# A nanobody against a DUF1818 protein

An isoleucine, its branched and oily side chain set on a helix, marks the site we are studying. It belongs to a DUF1818 domain-containing protein from Cyanophyceae, and the binder is a 121-residue nanobody. Every structure and outcome here comes from prediction, and none has been measured.

Target sequence: MGRSLKKGTGWRLGWDPDPTRTFQGLVGADDWAVELTAAEFEDFCRLLVQLADTVGSIASELMPEERIAIEAESDLVWLEIEGFPTRYSLRLLVLTQRNIEGNWQPEAVQQLVQCSHIFHKSHELPL

Starting nanobody: QVQLQESGGGLVQAGGSLRLSCAASGRIDDSIVLGWFRQAPGTEREFVAAIIWENLIKYYADSVKGRFTISIDKAKNTVYLQMNSLKPEDTAVYYCAAADLKDGSIRWDYWGQGTQVTVSS

Predicted starting complex, target first:
Amino acid sequence: MGRSLKKGTGWRLGWDPDPTRTFQGLVGADDWAVELTAAEFEDFCRLLVQLADTVGSIASELMPEERIAIEAESDLVWLEIEGFPTRYSLRLLVLTQRNIEGNWQPEAVQQLVQCSHIFHKSHELPL
Amino acid sequence: QVQLQESGGGLVQAGGSLRLSCAASGRIDDSIVLGWFRQAPGTEREFVAAIIWENLIKYYADSVKGRFTISIDKAKNTVYLQMNSLKPEDTAVYYCAAADLKDGSIRWDYWGQGTQVTVSS
């Protein structure tokens, strides 16, 4: 149960289980990353899974050419996906005092969802 | 079964604002989605915005993103559509609708009677 960092094309996620750390989480892309508190990282993963599930639920109601924007928010983070049911980008705003923004291209988002789902269930990043 | 009644439509000048309300009655459970559609004469009904009752996730058609905001008041079983920066192209009958997500897909089975919004130039 030590520190972990996972990455793929266009994304990185990090988790440090040490509860004495101010920033236990990390999210980023190839050329940027930001540290998150445990609560912010937990909300990021939970909300991203909720967003992905919502896309799946509404996909049959969308015209093939219809773009959609879906947003979810907690007290700590705001997430938005935008695009098509099979190909959408992701944007993060950290709503706390730091006012941090992040974005991912569509190629990264499916693996981010998968990793976030595993973290939400187990509090561990996938191996 | 859900019953829906819209209110708040009217005539407004371009650039103005209106707030639509939709009172929902009957059984509203956690899997209910409430939304707004619109239809102008000679066109197909168009999705506008929706909100999931349980978790407050919102989604918007691209044409209204940034101008319209959907919200709910659970105590009053009411969904609202705040429409800002209105354009003549927003002129339509606006319908409140409800769907159930239980089967992992969305189907808009319940509809209100509609309320007219007219945006003059």

Numbering runs sequentially along each chain, without an antibody scheme. Our isoleucine is target I58, and at the start binder Y59 and I106 both rest against it. Nearby, the backbones of binder K58 and Y60 hydrogen-bond to a target strand at E71 and A69, while binder K65 forms salt bridges with target E80 and E82.

Each variant is built on the current lead, the best design so far, and compared with it. Mutations always refer to the nanobody.

## CDR3 and the target helix

Q: Consider I106R. Does it raise, lower or preserve predicted binding?

A: It lowers it sharply. I106 in CDR3 packs against target I58, but with arginine there the nanobody has no reliable placement. A charged group probably suits this oily contact poorly, even with target E61 nearby. The starting design remains the lead.

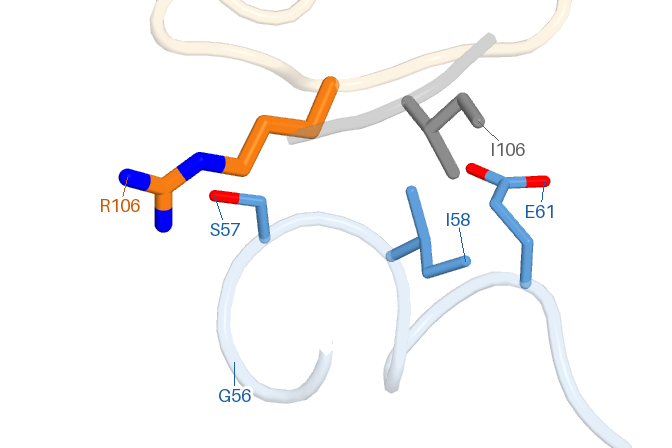
I106R near target G56, S57, I58 and E61, with the old side chain gray, the new one orange and target residues blue. Throughout, dashed lines are the polar contacts of just the one model drawn; the description keeps to bonds found in a majority of the models.

Q: Can you tell whether R107Q improves the modelled affinity?

A: Yes, it improves, and R107Q is carried forward. Neither arginine nor the neutral glutamine makes a lasting target contact from this CDR3 position. Framework D62 gains packing against target R67, so the benefit may be indirect.

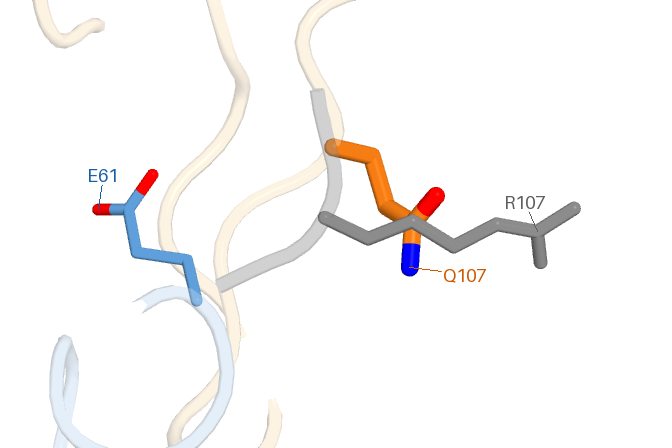
R107Q shown with target E61.

Q: What consequence does I106M have?

A: Predicted binding becomes weaker, and the mutation is set aside. Methionine keeps the contact with target I58, adds packing on target E61 and hydrogen-bonds to it through backbone, while binder Y59 loses target I68. Added contacts evidently need not make a better design.

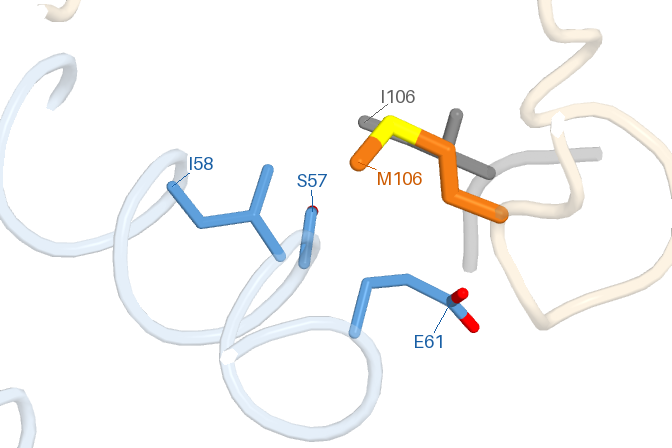
I106M beside target S57, I58 and E61.

Q: In your view, is I106G a gain or a loss?

A: Seemingly a large loss for predicted binding, with no convincing docking left. Glycine removes the side chain that lies on target I58 and may also loosen the loop. Together with the arginine result, this suggests that position 106 needs nonpolar bulk.

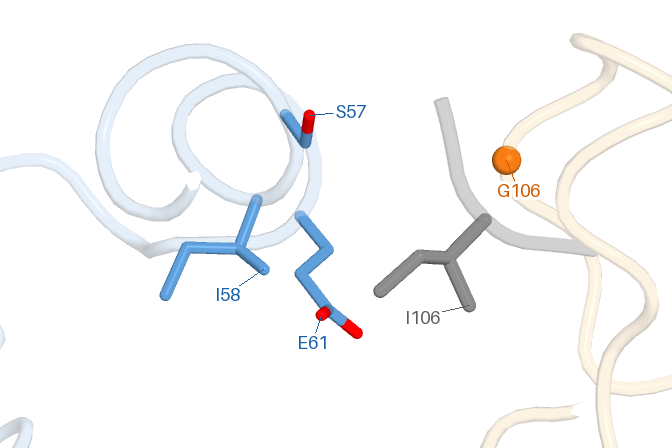
I106G overlaid on the current lead's pose, with target S57, I58 and E61.

## Where CDR2 and CDR3 meet the site

Q: Could Y59D strengthen the nanobody's hold?

A: No, it is predicted to weaken it greatly. Y59 in CDR2 spans target I58, I68 and I70, a hydrophobic patch joining helix to strand. With aspartate the model finds no dependable arrangement, plausibly because a short, charged side chain cannot cover that patch and is costly to bury.

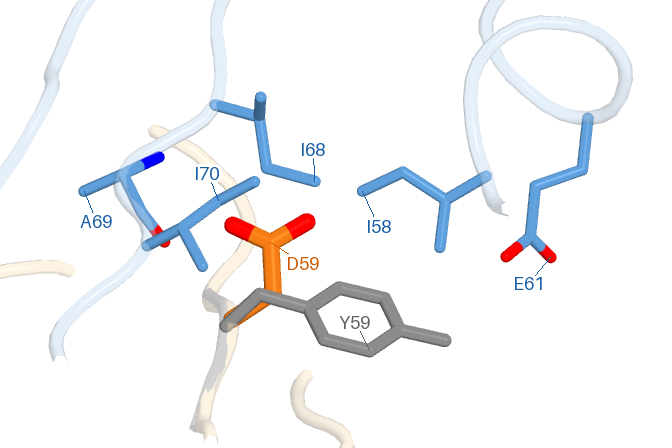
Y59D overlaid on the current lead's pose, with target I58, E61, I68, A69 and I70.

Q: Is it fair to say that S105N outperforms the current lead?

A: No, predicted performance is on par, so the lead stands. S105 in CDR3 only grazes target S57, and asparagine grazes target S57 and S60. Exchanging small polar groups at the rim appears to matter little.

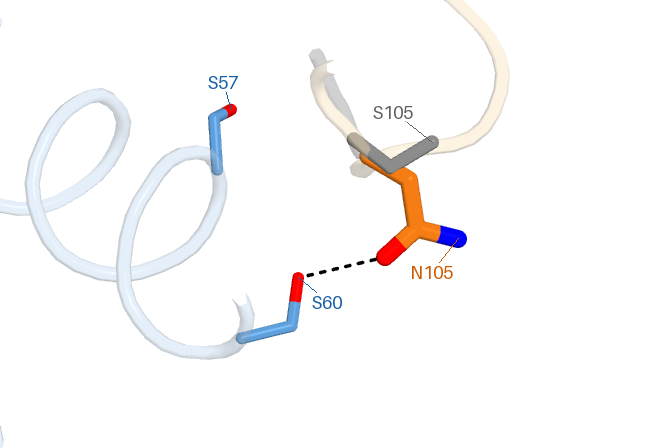
S105N next to target S57 and S60.

Q: Consider Y59M+S105A+I106M. Does it raise, lower or preserve predicted binding?

A: It raises it, and all three mutations enter the lead. M59 still packs on target I58 and I70, though not on I68. A105 gives up the faint touch on target S57, and M106 keeps target I58 covered.

Flexible methionines may fit well together around that isoleucine, but no single mutation can take the credit. I106M alone was a setback, so its effect either depends on its neighbours or is outweighed by them.

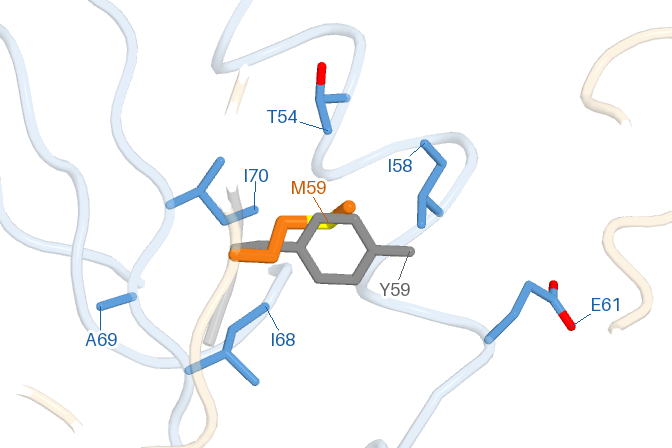
Y59M with target T54, I58, E61, I68, A69 and I70.

## CDR2 along the strand and helix

Q: Would you say that K58D improves the modelled affinity?

A: No, it drops steeply, and the complex is no longer placed with confidence. Binder K58 pairs its backbone with target E71 and packs against that residue. Aspartate puts negative charge beside the glutamate, and repulsion may upset the pairing.

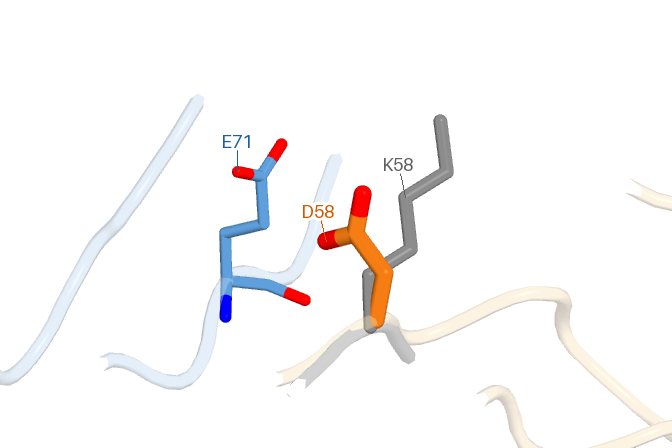
K58D overlaid on the current lead's pose, with target E71.

Q: What does I52V do to binding?

A: Binding is predicted to weaken, so isoleucine stays. I52 in CDR2 brushes target T54. The smaller valine brushes target T54 and I58, while binder K65 loses its packing on target E82. Such light contacts explain little, though isoleucine may help support the loop.

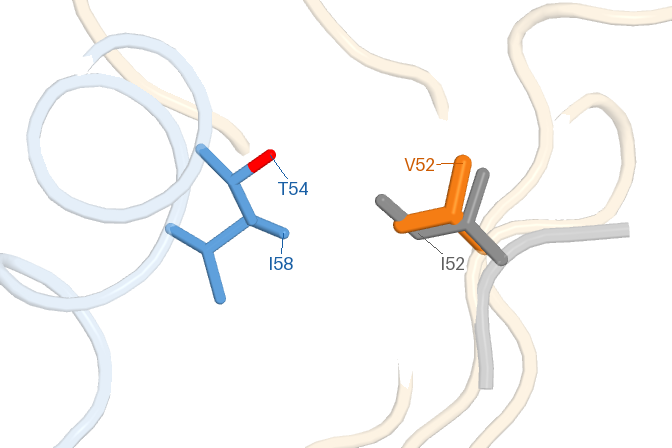
I52V near target T54 and I58.

Q: Is I52Y+N55S+K58N a gain or a loss?

A: By prediction it is a heavy loss, with no trustworthy binding geometry. In the lead, I52 and N55 lightly touch target T54 and Q50 respectively, and K58 lies along target E71. Crowding by tyrosine or removal of the lysine could be responsible, but this variant cannot separate the three mutations.

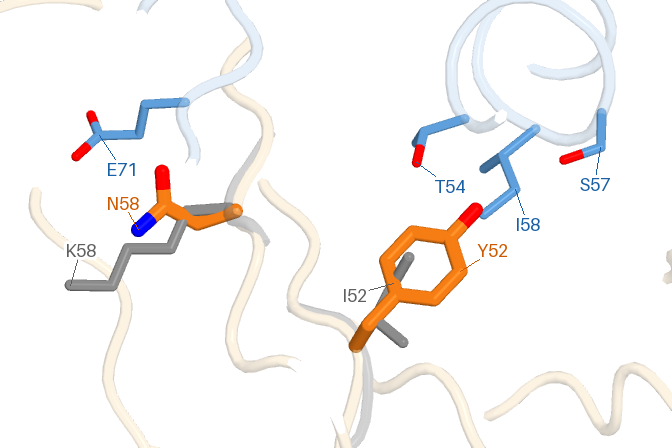
K58N and I52Y overlaid on the current lead's pose, with target T54, S57, I58 and E71.

## Side chains across both loops

Q: Could I57Y+L101F+W108F boost binding?

A: No, the prediction is far poorer, and the nanobody finds no settled position. I57 in CDR2 nestles among target Q50, T54 and A72, whereas L101 and W108 in CDR3 have no steady contact in the lead. Tyrosine may be too large for the isoleucine's niche, although the CDR3 changes could also contribute.

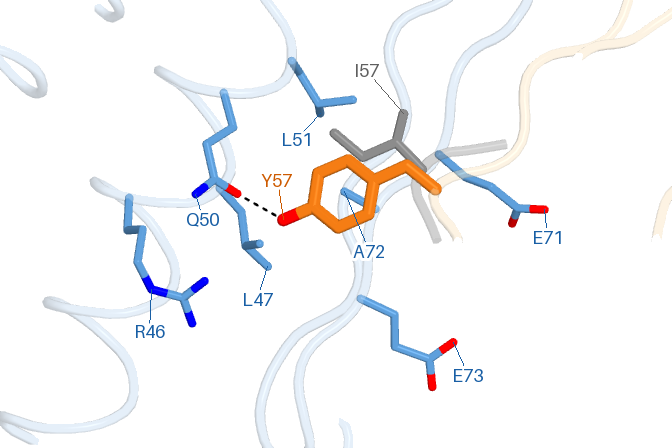
I57Y among target R46, L47, Q50, L51, E71, A72 and E73.

Q: Does I52F+L56F+W108Q outperform the current lead?

A: No, it is predicted to fall far short. F52 packs on target T54 and I58, more than isoleucine manages, but F56 loses leucine's slight touch on target E71. Position 108 stays out of steady contact. Binder I57 trades target A72 for I70, and K65 stops packing on target E82. The new rings may displace CDR2, but the cause is not isolated.

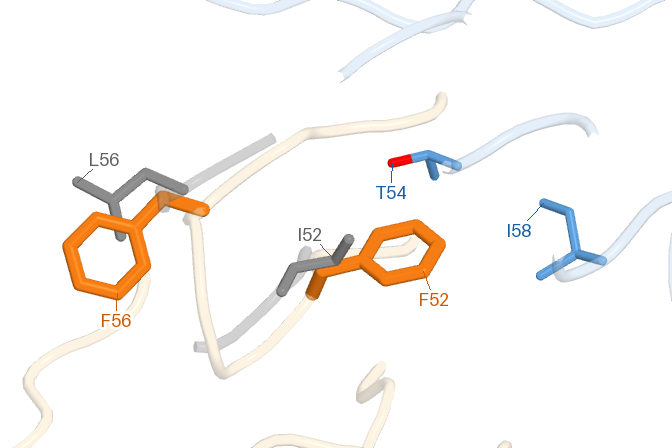
I52F and L56F with target T54 and I58.

Q: Consider M106L. Does it raise, lower or preserve predicted binding?

A: It preserves it, and the lead keeps methionine. Leucine packs on target I58 just as methionine does. In this setting, either medium-sized hydrophobic side chain seems to serve.

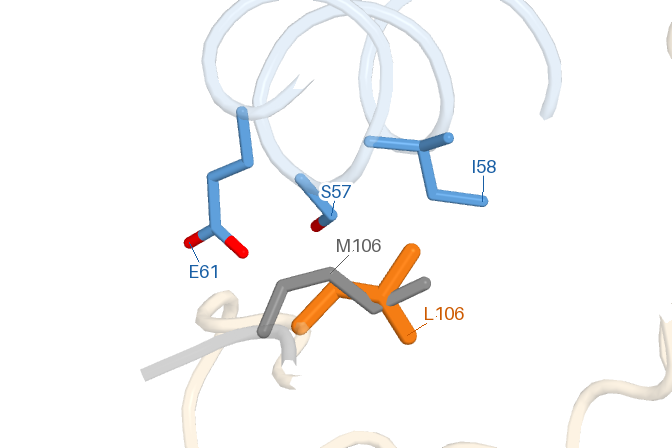
M106L beside target S57, I58 and E61.

## Around the CDR2 loop

Q: Can you tell whether K58W improves the modelled affinity?

A: No, it falls a long way, and no credible docking remains. The lysine's backbone pairing and packing with target E71 are no longer recovered. Tryptophan is uncharged, so repulsion cannot explain every failure here. Lysine's slender, positive side chain probably suits this acidic strand in both shape and charge.

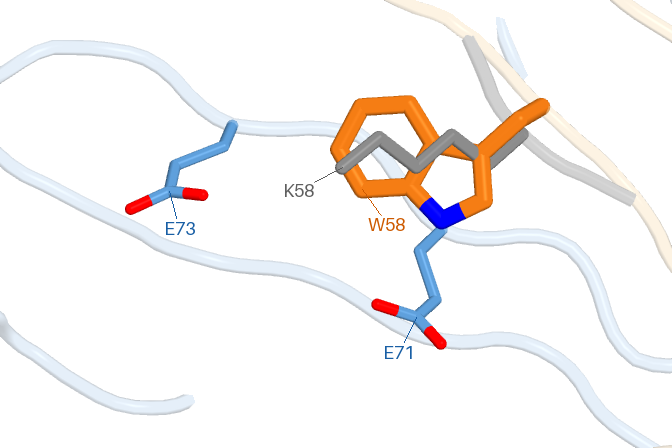
K58W near target E71 and E73.

Q: What consequence does N55D have?

A: Predicted binding becomes much weaker. Both residues merely skim target Q50. Binder W108 gains target E61, but I57 loses target A72 and Y60 loses its packing on target E71. The local contact does not explain so large a drop. Added negative charge near an acidic surface, or an altered loop shape, might.

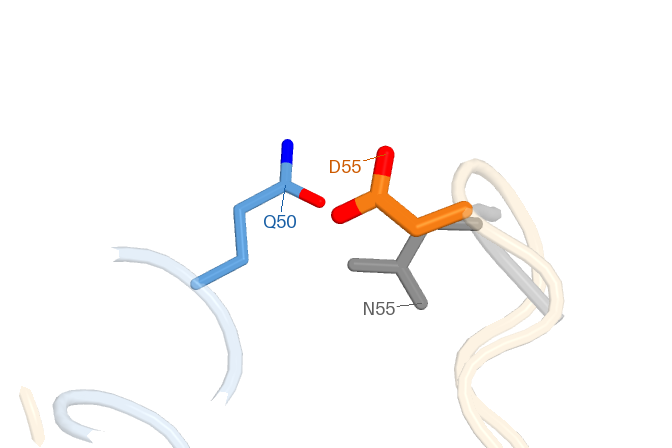
N55D next to target Q50.

Q: In your view, is W53R a gain or a loss?

A: Seemingly a gain in predicted binding, and it joins the lead. Neither side chain steadily touches the target from this CDR2 position. Elsewhere, framework F47 now packs on target I58 and I68, and the backbone of binder G104 hydrogen-bonds to target S57, while Y60 loses its packing on target E71. The nanobody may settle differently, perhaps helped by positive charge near an acidic site.

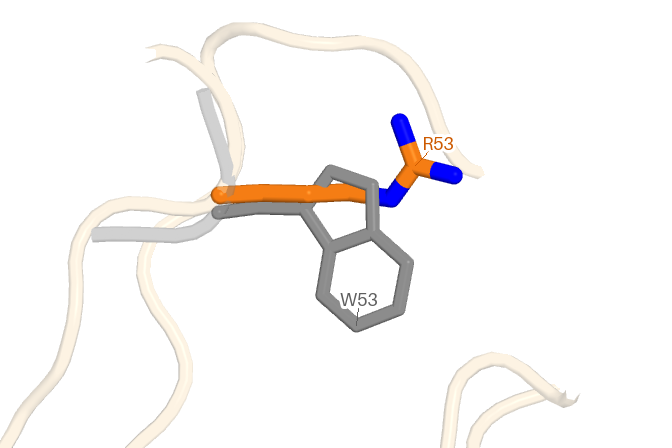
W53R, with no target residue close enough to be drawn.

Q: Could I52V boost binding now that R53 is its neighbour?

A: No, it again reduces predicted binding and is dropped. Valine loses the light touch on target T54, although binder F47 gains target L62. Losing in both backgrounds suggests that isoleucine's extra carbon is useful, possibly for packing within the nanobody.

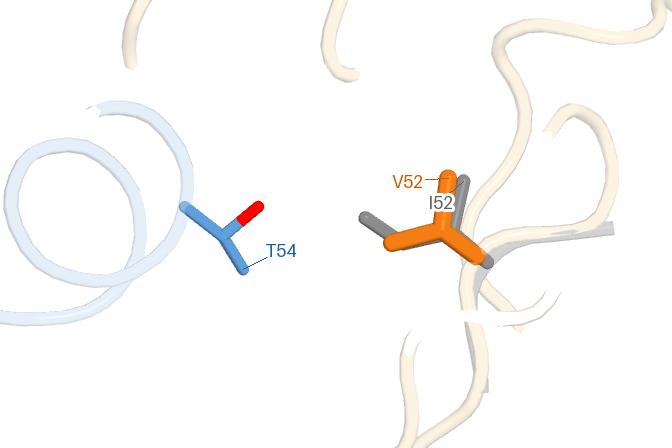
I52V shown with target T54.

Q: Is it fair to say that N55G outperforms the current lead?

A: No, it underperforms in the prediction. Glycine loses the faint contact with target Q50. Binder L56 gains a backbone hydrogen bond with target E73, but K65 loses packing on target E82. Since aspartate also fares poorly, asparagine's neutral amide may help hold the loop in a useful shape.

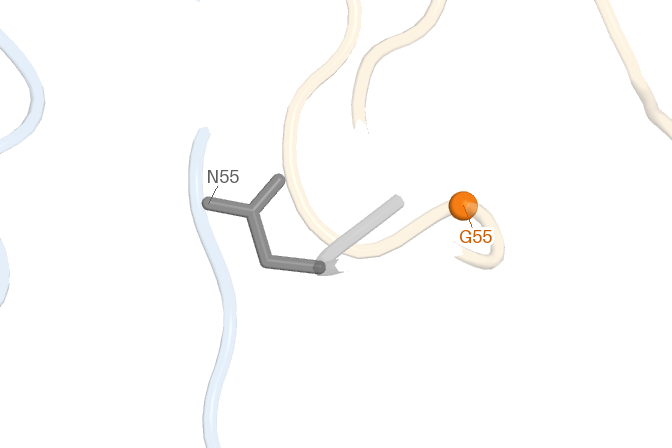
N55G, with the earlier binder overlaid on the new pose and no target residue close enough to be drawn.

## The whole interface

The best design carries W53R+Y59M+S105A+I106M+R107Q, and its predicted binding is far better than that of the start, with a confidently modelled interface.

Final nanobody: QVQLQESGGGLVQAGGSLRLSCAASGRIDDSIVLGWFRQAPGTEREFVAAIIRENLIKMYADSVKGRFTISIDKAKNTVYLQMNSLKPEDTAVYYCAAADLKDGAMQWDYWGQGTQVTVSS

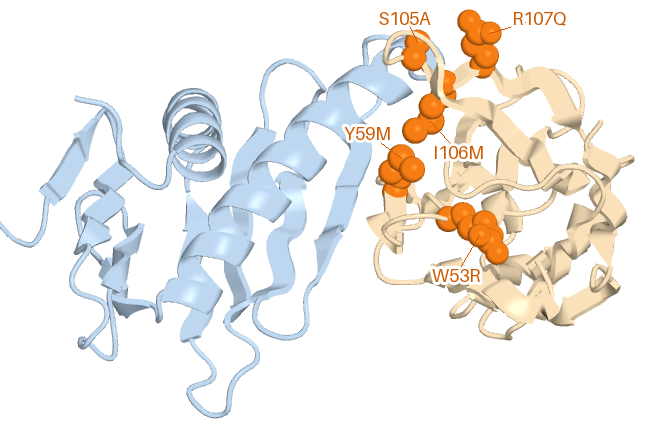
The final complex, with the target pale blue, the binder pale orange and the side chains that differ from the start as orange spheres.

The predictions favor nonpolar cover over target I58 and its neighbours I68 and I70, supplied by binder F47, M59 and M106. Position 106 accepts methionine or leucine in the later design, and position 59 works with tyrosine or, alongside its companion mutations, methionine. Binder I57 fills the niche among target Q50, T54 and A72.

They also favor backbone pairing along the target's edge, from binder K58, Y60 and D62 to target E71, A69 and R67 respectively. Matching charges complete it, with binder K65 meeting target E80 and E82, and binder D62 meeting target R67. Off the direct contact surface, arginine at 53 and glutamine at 107 are preferred.

The modelled results argue against arginine or glycine at binder position 106, aspartate at 55, 58 or 59, and tryptophan at 58. New aromatic rings at 52, 56 or 57 are suspect, though tested only in combinations. Binder I52, N55 and K58 are best kept as they are.